Designing a minibinder for a bacterial ankyrin repeat protein

A tryptophan in a loop is the most distinctive residue of this site on the target, a bacterial ankyrin repeat domain-containing protein. Nearby helices add a largely hydrophobic surface.

Target sequence: MGKKKKNLPKNFDELINVGDISALKEVFTRCELDARGGSSKSTALCFYQVPNELVRWLVEQGADINARDNYRKTPLHKHAMSWCGNTELLLDLVQM

Starting binder, 93 residues: SPKAKAVKSLRKAIKSKRKMIREMKKSGPNSKKTKKKAKKFKRNMKKFFYYAQKAGMTSIFSKKHVDEIRKEIDNMDANFNASALAAAEDEDD

Backbone model:
């Protein structure tokens, strides 16, 4: 069995948009929890459409919620400071 | 308690963001009413980060990142047009 990949699959944006939790979790059987993708080299936690359930699961598994992308942005910055961000996701994280 | 105040502030920010997006679709990003809602969003997000830090939520939000974000909230107007227009288009579609 090979070493877990550091890069998210090229179709990860599509997987996020579909939102199938089982398919998304399956990615992390092959990829590191903090695997990076997209032009910003973001972790899964930074994707604006990431399902709240996936974020909770990744955090419970030990994903680094403070990982910075190539623009030094964390998931907190992306969701709190972008008008496209998921402000309701922050509410879930505060209540954990 | 600080946690309760953090949650209250975040709920107010969510409400202000929804209203800002609706108003931007009606009147554009530079209207007085749109800017008023954006200002309410920024104020409530500042309060959220203040109370989240006081509540000791450092396992999720490092102190360094909270301090950076609190400074950057006032600069959201510089990012406003691109992000707000993208958000408004997504909400319409």
């Amino acid at each position: 069995m090979g070493k877990k990949k550091k890069n998210l699959p090229k179709n990860f944006d599509e997987l996020i948009n579909v939102g199938d939790i089982s398919a998304l979790k399956e990615v992390f059987t092959r990829c590191e929890l903090d695997a990076r993708g997209g032009s910003s080299k973001s972790t899964a936690l930074c994707f604006y459409q990431v399902p709240n359930e996936l974020v909770r699961w990744l955090v419970e598994q030990g994903a680094d919620i403070n990982a910075r992308d190539n623009y030094r942005k964390t998931p907190l910055h992306k969701h709190a400071m972008s008008w496209c961000g998921n402000t309701e996701l922050l509410l879930d994280l505060v209540q954990m | 308690s600080p946690k309760a105040k953090a949650v209250k502030s975040l709920r107010k920010a969510i409400k202000s963001k929804r209203k800002m997006i609706r108003e931007m679709k009606k009147s554009g990003p530079n209207s007085k009413k749109t800017k008023k809602k954006a200002k309410k969003f920024k104020r409530n997000m500042k309060k959220f980060f203040y109370y989240a830090q006081k509540a000791g939520m450092t396992s999720i939000f490092s102190k360094k990142h909270v301090d950076e974000i609190r400074k950057e909230i006032d600069n959201m107007d510089a990012n406003f047009n691109a992000s707000a227009l993208a958000a408004a288009e997504d909400e319409d579609d």

The binder's three helices all touch that tryptophan, W83. Nothing here is measured: structures and outcomes alike are computed predictions. Each round makes one or more swaps in the binder and compares the result with the current lead, the best design so far.

1. Problem: M45R changes a helix 2 methionine resting on target A80, and M57L a loop methionine against target V94. Would this variant bind better or worse than the starting design? Solution: Worse, by prediction, so the swaps are dropped. The binder can no longer be placed reliably. A charge on a hydrophobic patch is a plausible cause, though the leucine may contribute.

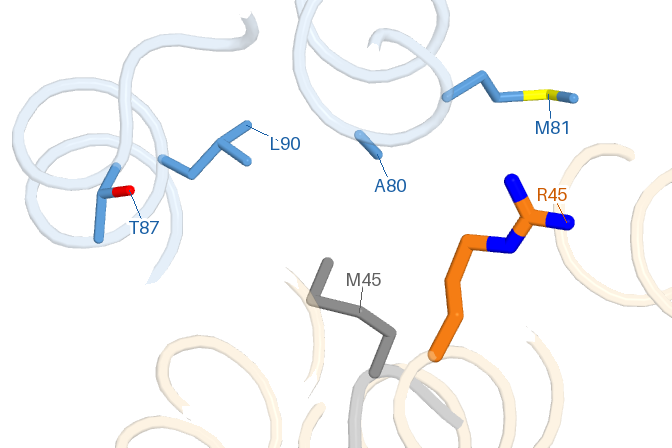
M45R near target A80, M81, T87 and L90, with the old side chain gray, the new one orange and target residues blue. The close-ups each come from a single predicted structure, whose polar contacts are dashed; a bond that most other predictions lack is treated as absent in the text.

2. Problem: K64E reverses the charge of a helix 3 lysine with no stable target contact. What would you anticipate for binding? Solution: Essentially no predicted change, and the current lead stays. The glutamate finds no steady partner either, which probably explains why charge matters little here in this design.

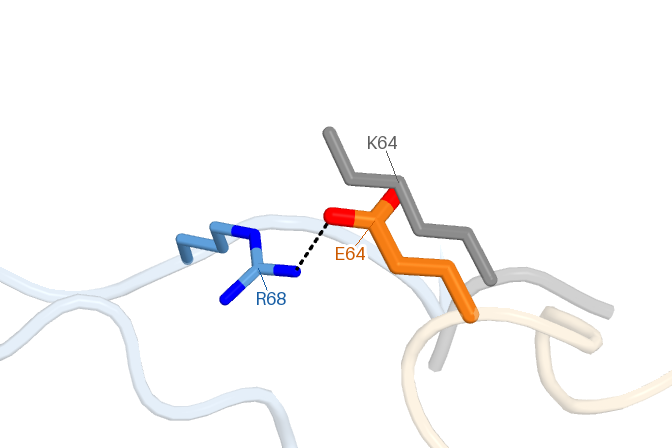
K64E, shown with target R68.

3. Problem: L10K replaces a helix 1 leucine lying on target L90 and L91, F48W a helix 2 phenylalanine on target V94, and A86L a helix 3 alanine grazing target C84. Would these make the binder better? Solution: Probably not; it looks far worse and is discarded. No dependable binding arrangement emerges. Lysine likely suits two leucine neighbours poorly, and tryptophan may crowd the interface, but the effects cannot be separated.

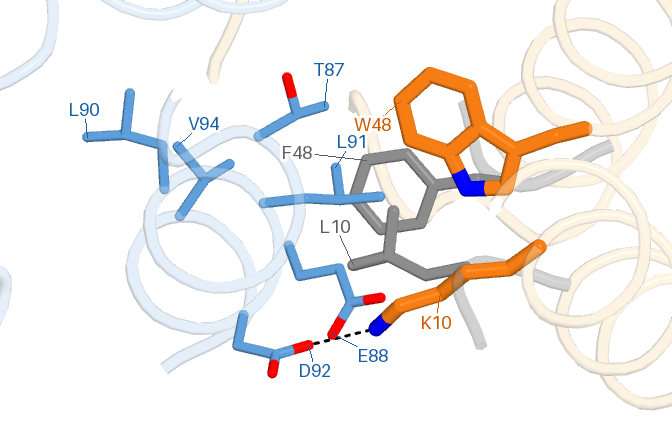
L10K and F48W near target L90, L91 and V94.

4. Problem: S59Y puts tyrosine in place of a loop serine with no lasting hold on the target. What happens to binding? Solution: It is predicted to be roughly unchanged, so the swap is not kept. The ring gains no steady contact, suggesting that its bulk goes unused. Binder H65 loses its hydrogen bond to target R68 at little apparent cost.

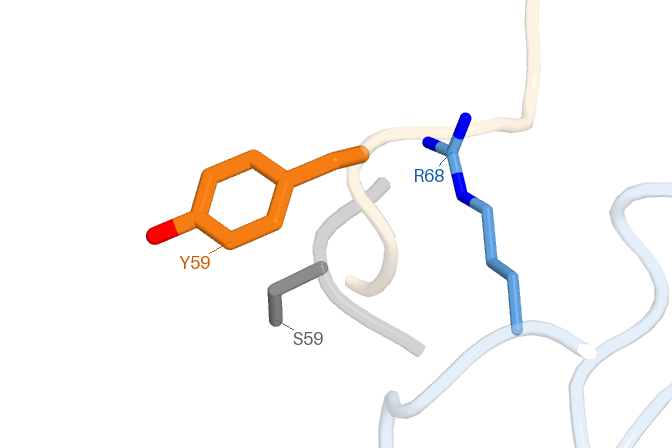
S59Y and target R68, with the old binder superimposed on the new pose.

5. Problem: In helix 2, A38I enlarges an alanine touching target W83, and F48Y adds a hydroxyl to the ring against target V94. Is the effect on affinity positive, negative or null? Solution: Strongly negative in the prediction, and neither swap stays. The modelled complex becomes uncertain. Isoleucine may crowd the tryptophan, or the hydroxyl may be buried without a partner.

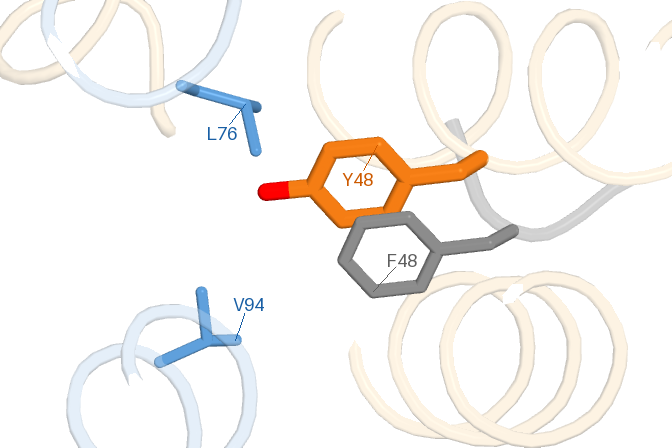
F48Y near target L76 and V94.

6. Problem: I14F alters a helix 1 isoleucine meeting target T87, E88 and L91, F41D a helix 2 ring against target W83, and M57L the loop contact with target V94. Would this variant bind better or worse than the current lead? Solution: Its computed binding is worse, so it is set aside. There is no trustworthy pose to inspect. Trading an aromatic neighbour of the tryptophan for a small, charged aspartate is the chief suspect, though any of the swaps could matter.

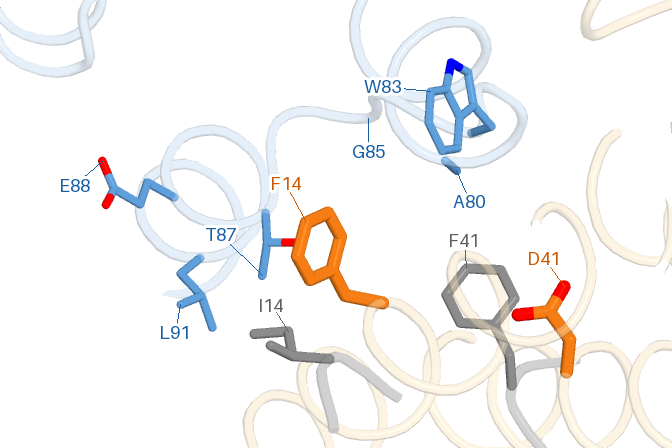
I14F and F41D near target W83, T87, E88 and L91.

7. Problem: V7A trims a helix 1 valine brushing target L91, V94 and Q95, while E68A trims a helix 3 glutamate just reaching target R68. What outcome would you expect? Solution: A decline in predicted binding, leaving the current lead in place. The binder's position becomes doubtful. Such faint contacts do not readily explain the loss, though the glutamate's attraction to the arginine may count.

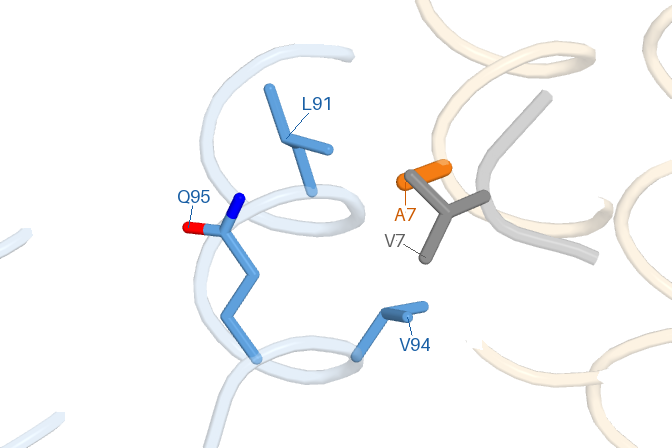
V7A near target L91, V94 and Q95.

8. Problem: R11N shortens a helix 1 arginine leaning on target L91. Would it make the binder better? Solution: Probably not; it looks unchanged and is not adopted. Asparagine only skims target L91. Binder F48 gains contact with target L90, while binder A38 leaves target W83 and binder H65 loses its hydrogen bond to target R68. These shifts may be minor or may offset one another.

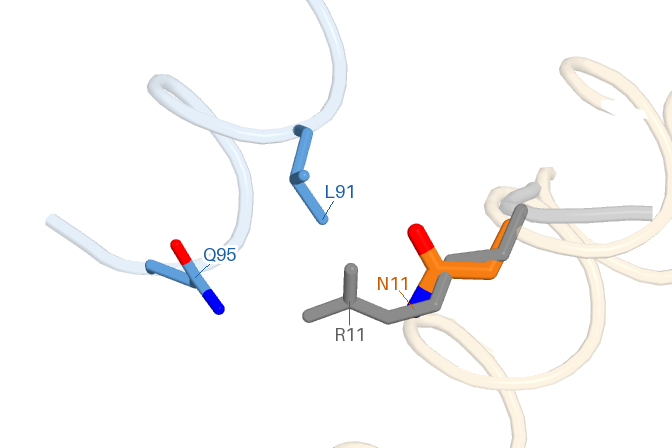
R11N near target L91 and Q95.

9. Problem: In helix 3, E68R replaces the glutamate grazing target R68, S83I a serine against target W83, and A84I an alanine lightly touching that same tryptophan. What happens to binding? Solution: It is predicted to get much weaker, and all three swaps are dropped. No convincing complex forms in the model. Repulsion between arginines and crowding of the tryptophan are both possible reasons.

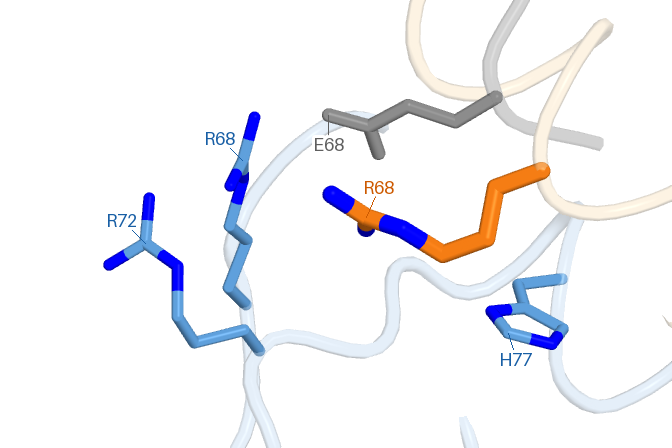
Binder swap E68R near target R68, R72 and H77.

10. Problem: M20L changes a helix 1 methionine on target W83, and F48L the helix 2 phenylalanine on target V94. Is the effect on affinity positive, negative or null? Solution: The computed effect is sharply negative, so the current lead holds. The binding geometry is unresolved. Both swaps preserve hydrophobicity, which suggests that shape or reach matters at one position or both.

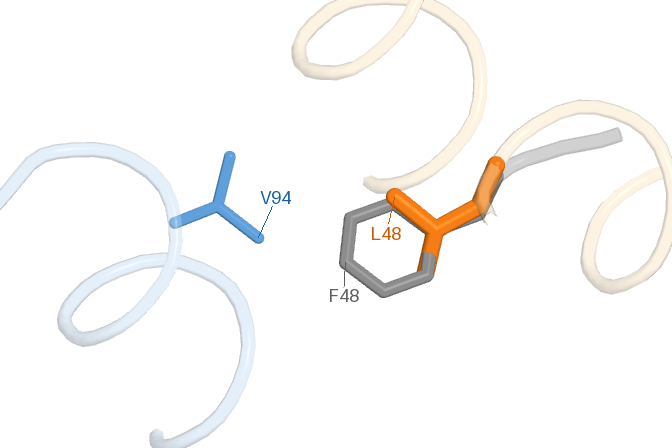
F48L beside target V94.

11. Problem: R18K replaces a helix 1 arginine salt-bridged to target E88, and F48Y again modifies the ring on target V94. Would this variant bind better or worse? Solution: Worse than the current lead, the model predicts, and it is not kept. Its placement is unreliable. Lysine retains the charge but has less reach and fewer hydrogen-bonding options. The tyrosine, shared with round 5, is also suspect, though neither round isolates it.

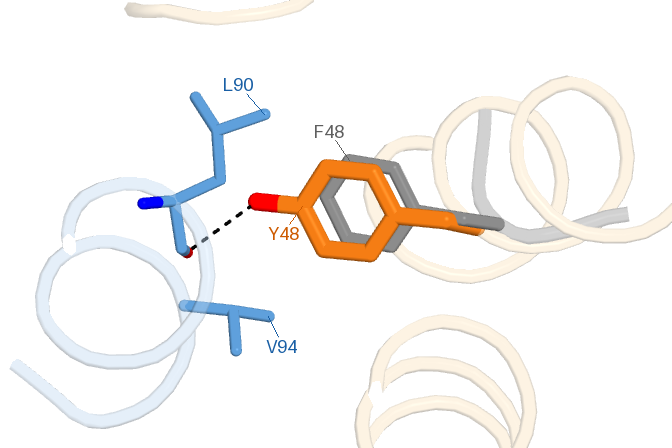
F48Y near target L90 and V94.

12. Problem: In helix 3, H65V replaces a histidine that touches and hydrogen-bonds to target R68, I69V shortens an isoleucine on target L76, H77 and M81, and A88V enlarges an alanine with no steady contact. What would you anticipate for binding? Solution: A large predicted improvement, and this becomes the current lead. Binder V65 settles against target N66, T74 and L76, binder V69 keeps the isoleucine's partners, and binder V88 reaches target C84. In the binder's loop, I60 gains a backbone hydrogen bond to target N66, and F61 meets target I65 and L93. Binder K17 loses its packing against target W83 and its hydrogen bond to target T87. Smaller side chains may let the helix and loop sit closer to the target, but no single swap can take the credit.

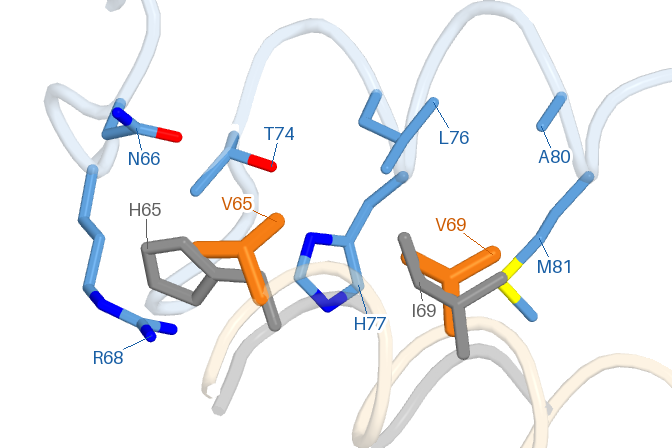
H65V and I69V near target N66, R68, T74, L76, H77 and M81.

13. Problem: E68K reverses the charge of the helix 3 glutamate, which now forms a salt bridge with target R68 and both touches and hydrogen-bonds to target H77. Would it make the binder better? Solution: Probably not; it looks worse, so glutamate stays. Lysine still touches the histidine but makes neither polar interaction. Binder I60 and V65 lose their links to target N66, although binder K17 recovers its lost contacts. This lone swap suggests that negative charge suits the position.

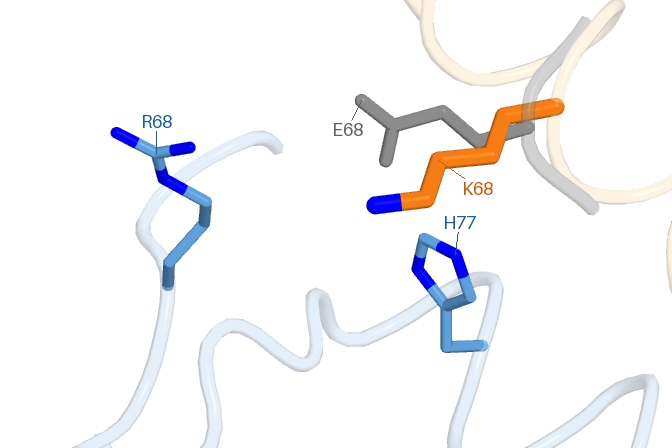
E68K near target R68 and H77.

14. Problem: E72W replaces a helix 3 glutamate that pairs with target K73 and rests on target M81. What happens to binding? Solution: Little, according to the prediction, and the swap is left behind. Tryptophan keeps the methionine contact without the salt bridge. Binder K17 gains hydrogen bonds to target T87 and the backbone of target S82, while binder A38 and I60 lose packing contacts. The bridge may be dispensable, or its loss compensated.

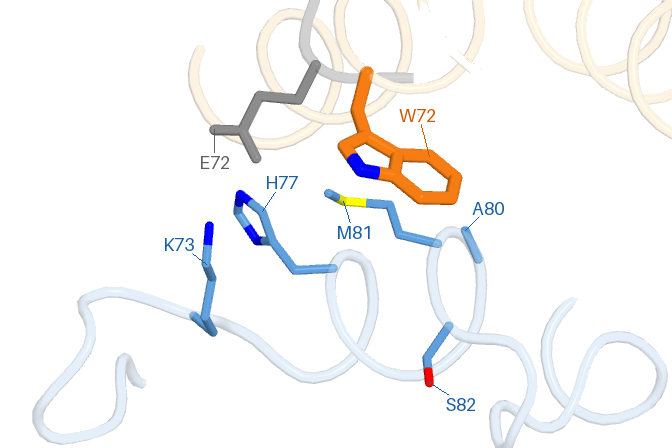
E72W near target K73, H77 and M81.

15. Problem: A84E lengthens a helix 3 alanine that now grazes target C84. Is the effect on affinity positive, negative or null? Solution: Positive, as modelled, making this the current lead. Glutamate lies against the cysteine, and binder K17 regains its packing with target W83 and hydrogen bond to target T87. Binder I60 gives up contacts with target I65, N66 and L93. No new salt bridge appears, so the benefit may come from the longer side chain reaching the tryptophan's loop.

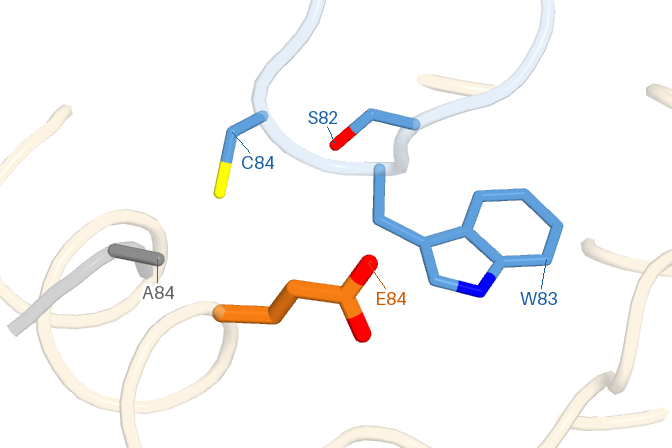
A84E near target S82, W83 and C84.

16. Problem: In helix 3, K64E changes a lysine that now brushes target R68, and K71A removes a lysine with no stable contact. Would this variant bind better or worse than the current lead? Solution: Better, by prediction, and both swaps are kept. Binder E64 forms a salt bridge with target R68, while binder A71 remains without a partner. K64E was neutral in round 2, so the intervening swaps may have brought the arginine within reach, although K71A could also contribute.

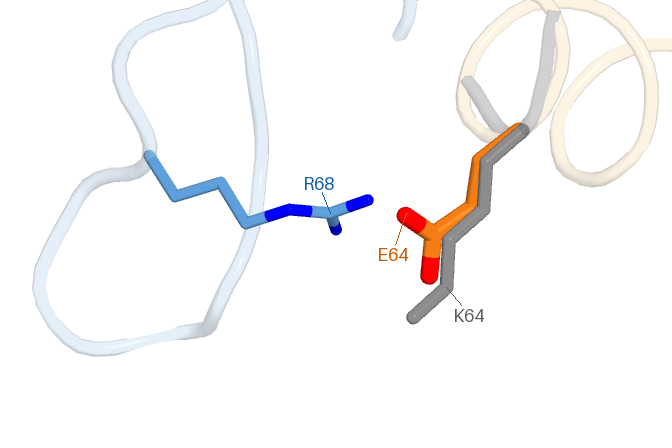
K64E, shown with target R68.

The best design overall carries K64E, H65V, I69V, K71A, A84E and A88V. It is predicted to be far better than the start, and its interface is modelled with confidence.

Final sequence: SPKAKAVKSLRKAIKSKRKMIREMKKSGPNSKKTKKKAKKFKRNMKKFFYYAQKAGMTSIFSKEVVDEVRAEIDNMDANFNASELAAVEDEDD

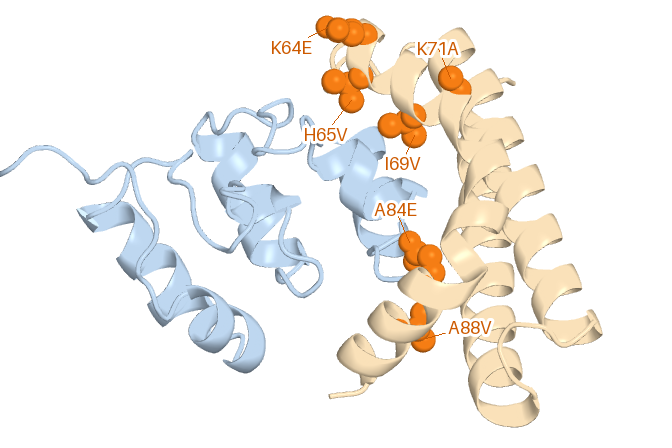
The whole final complex, with the target pale blue, the binder pale orange and side chains that differ from the start as orange spheres.

What does this target want from a binder? The predictions favor a snug, mostly hydrophobic cradle for target W83, built from binder M20, A38, F41, M76 and F80. Binder E84 also touches the tryptophan in the final design, and binder K17 hydrogen-bonds to the backbone of its loop. Across the target's helices, the predictions favor retaining the binder's nonpolar L10, I14, M45, F48, F49, M57 and F61, with binder R18 paired to target E88. Support for these retained residues comes from modelled contacts and combined swaps, so their individual weights are uncertain.

In binder helix 3, the favored combination is small hydrophobic side chains at 65 and 69, against target L76, and acidic ones at 64 and 68, facing target R68. The clearest thing to avoid is positive charge at binder position 68. More tentatively, the predictions argue against charges at binder positions 10, 41 and 45, bulky branched residues at 38, 83 and 84, and any replacement of the phenylalanine at 48.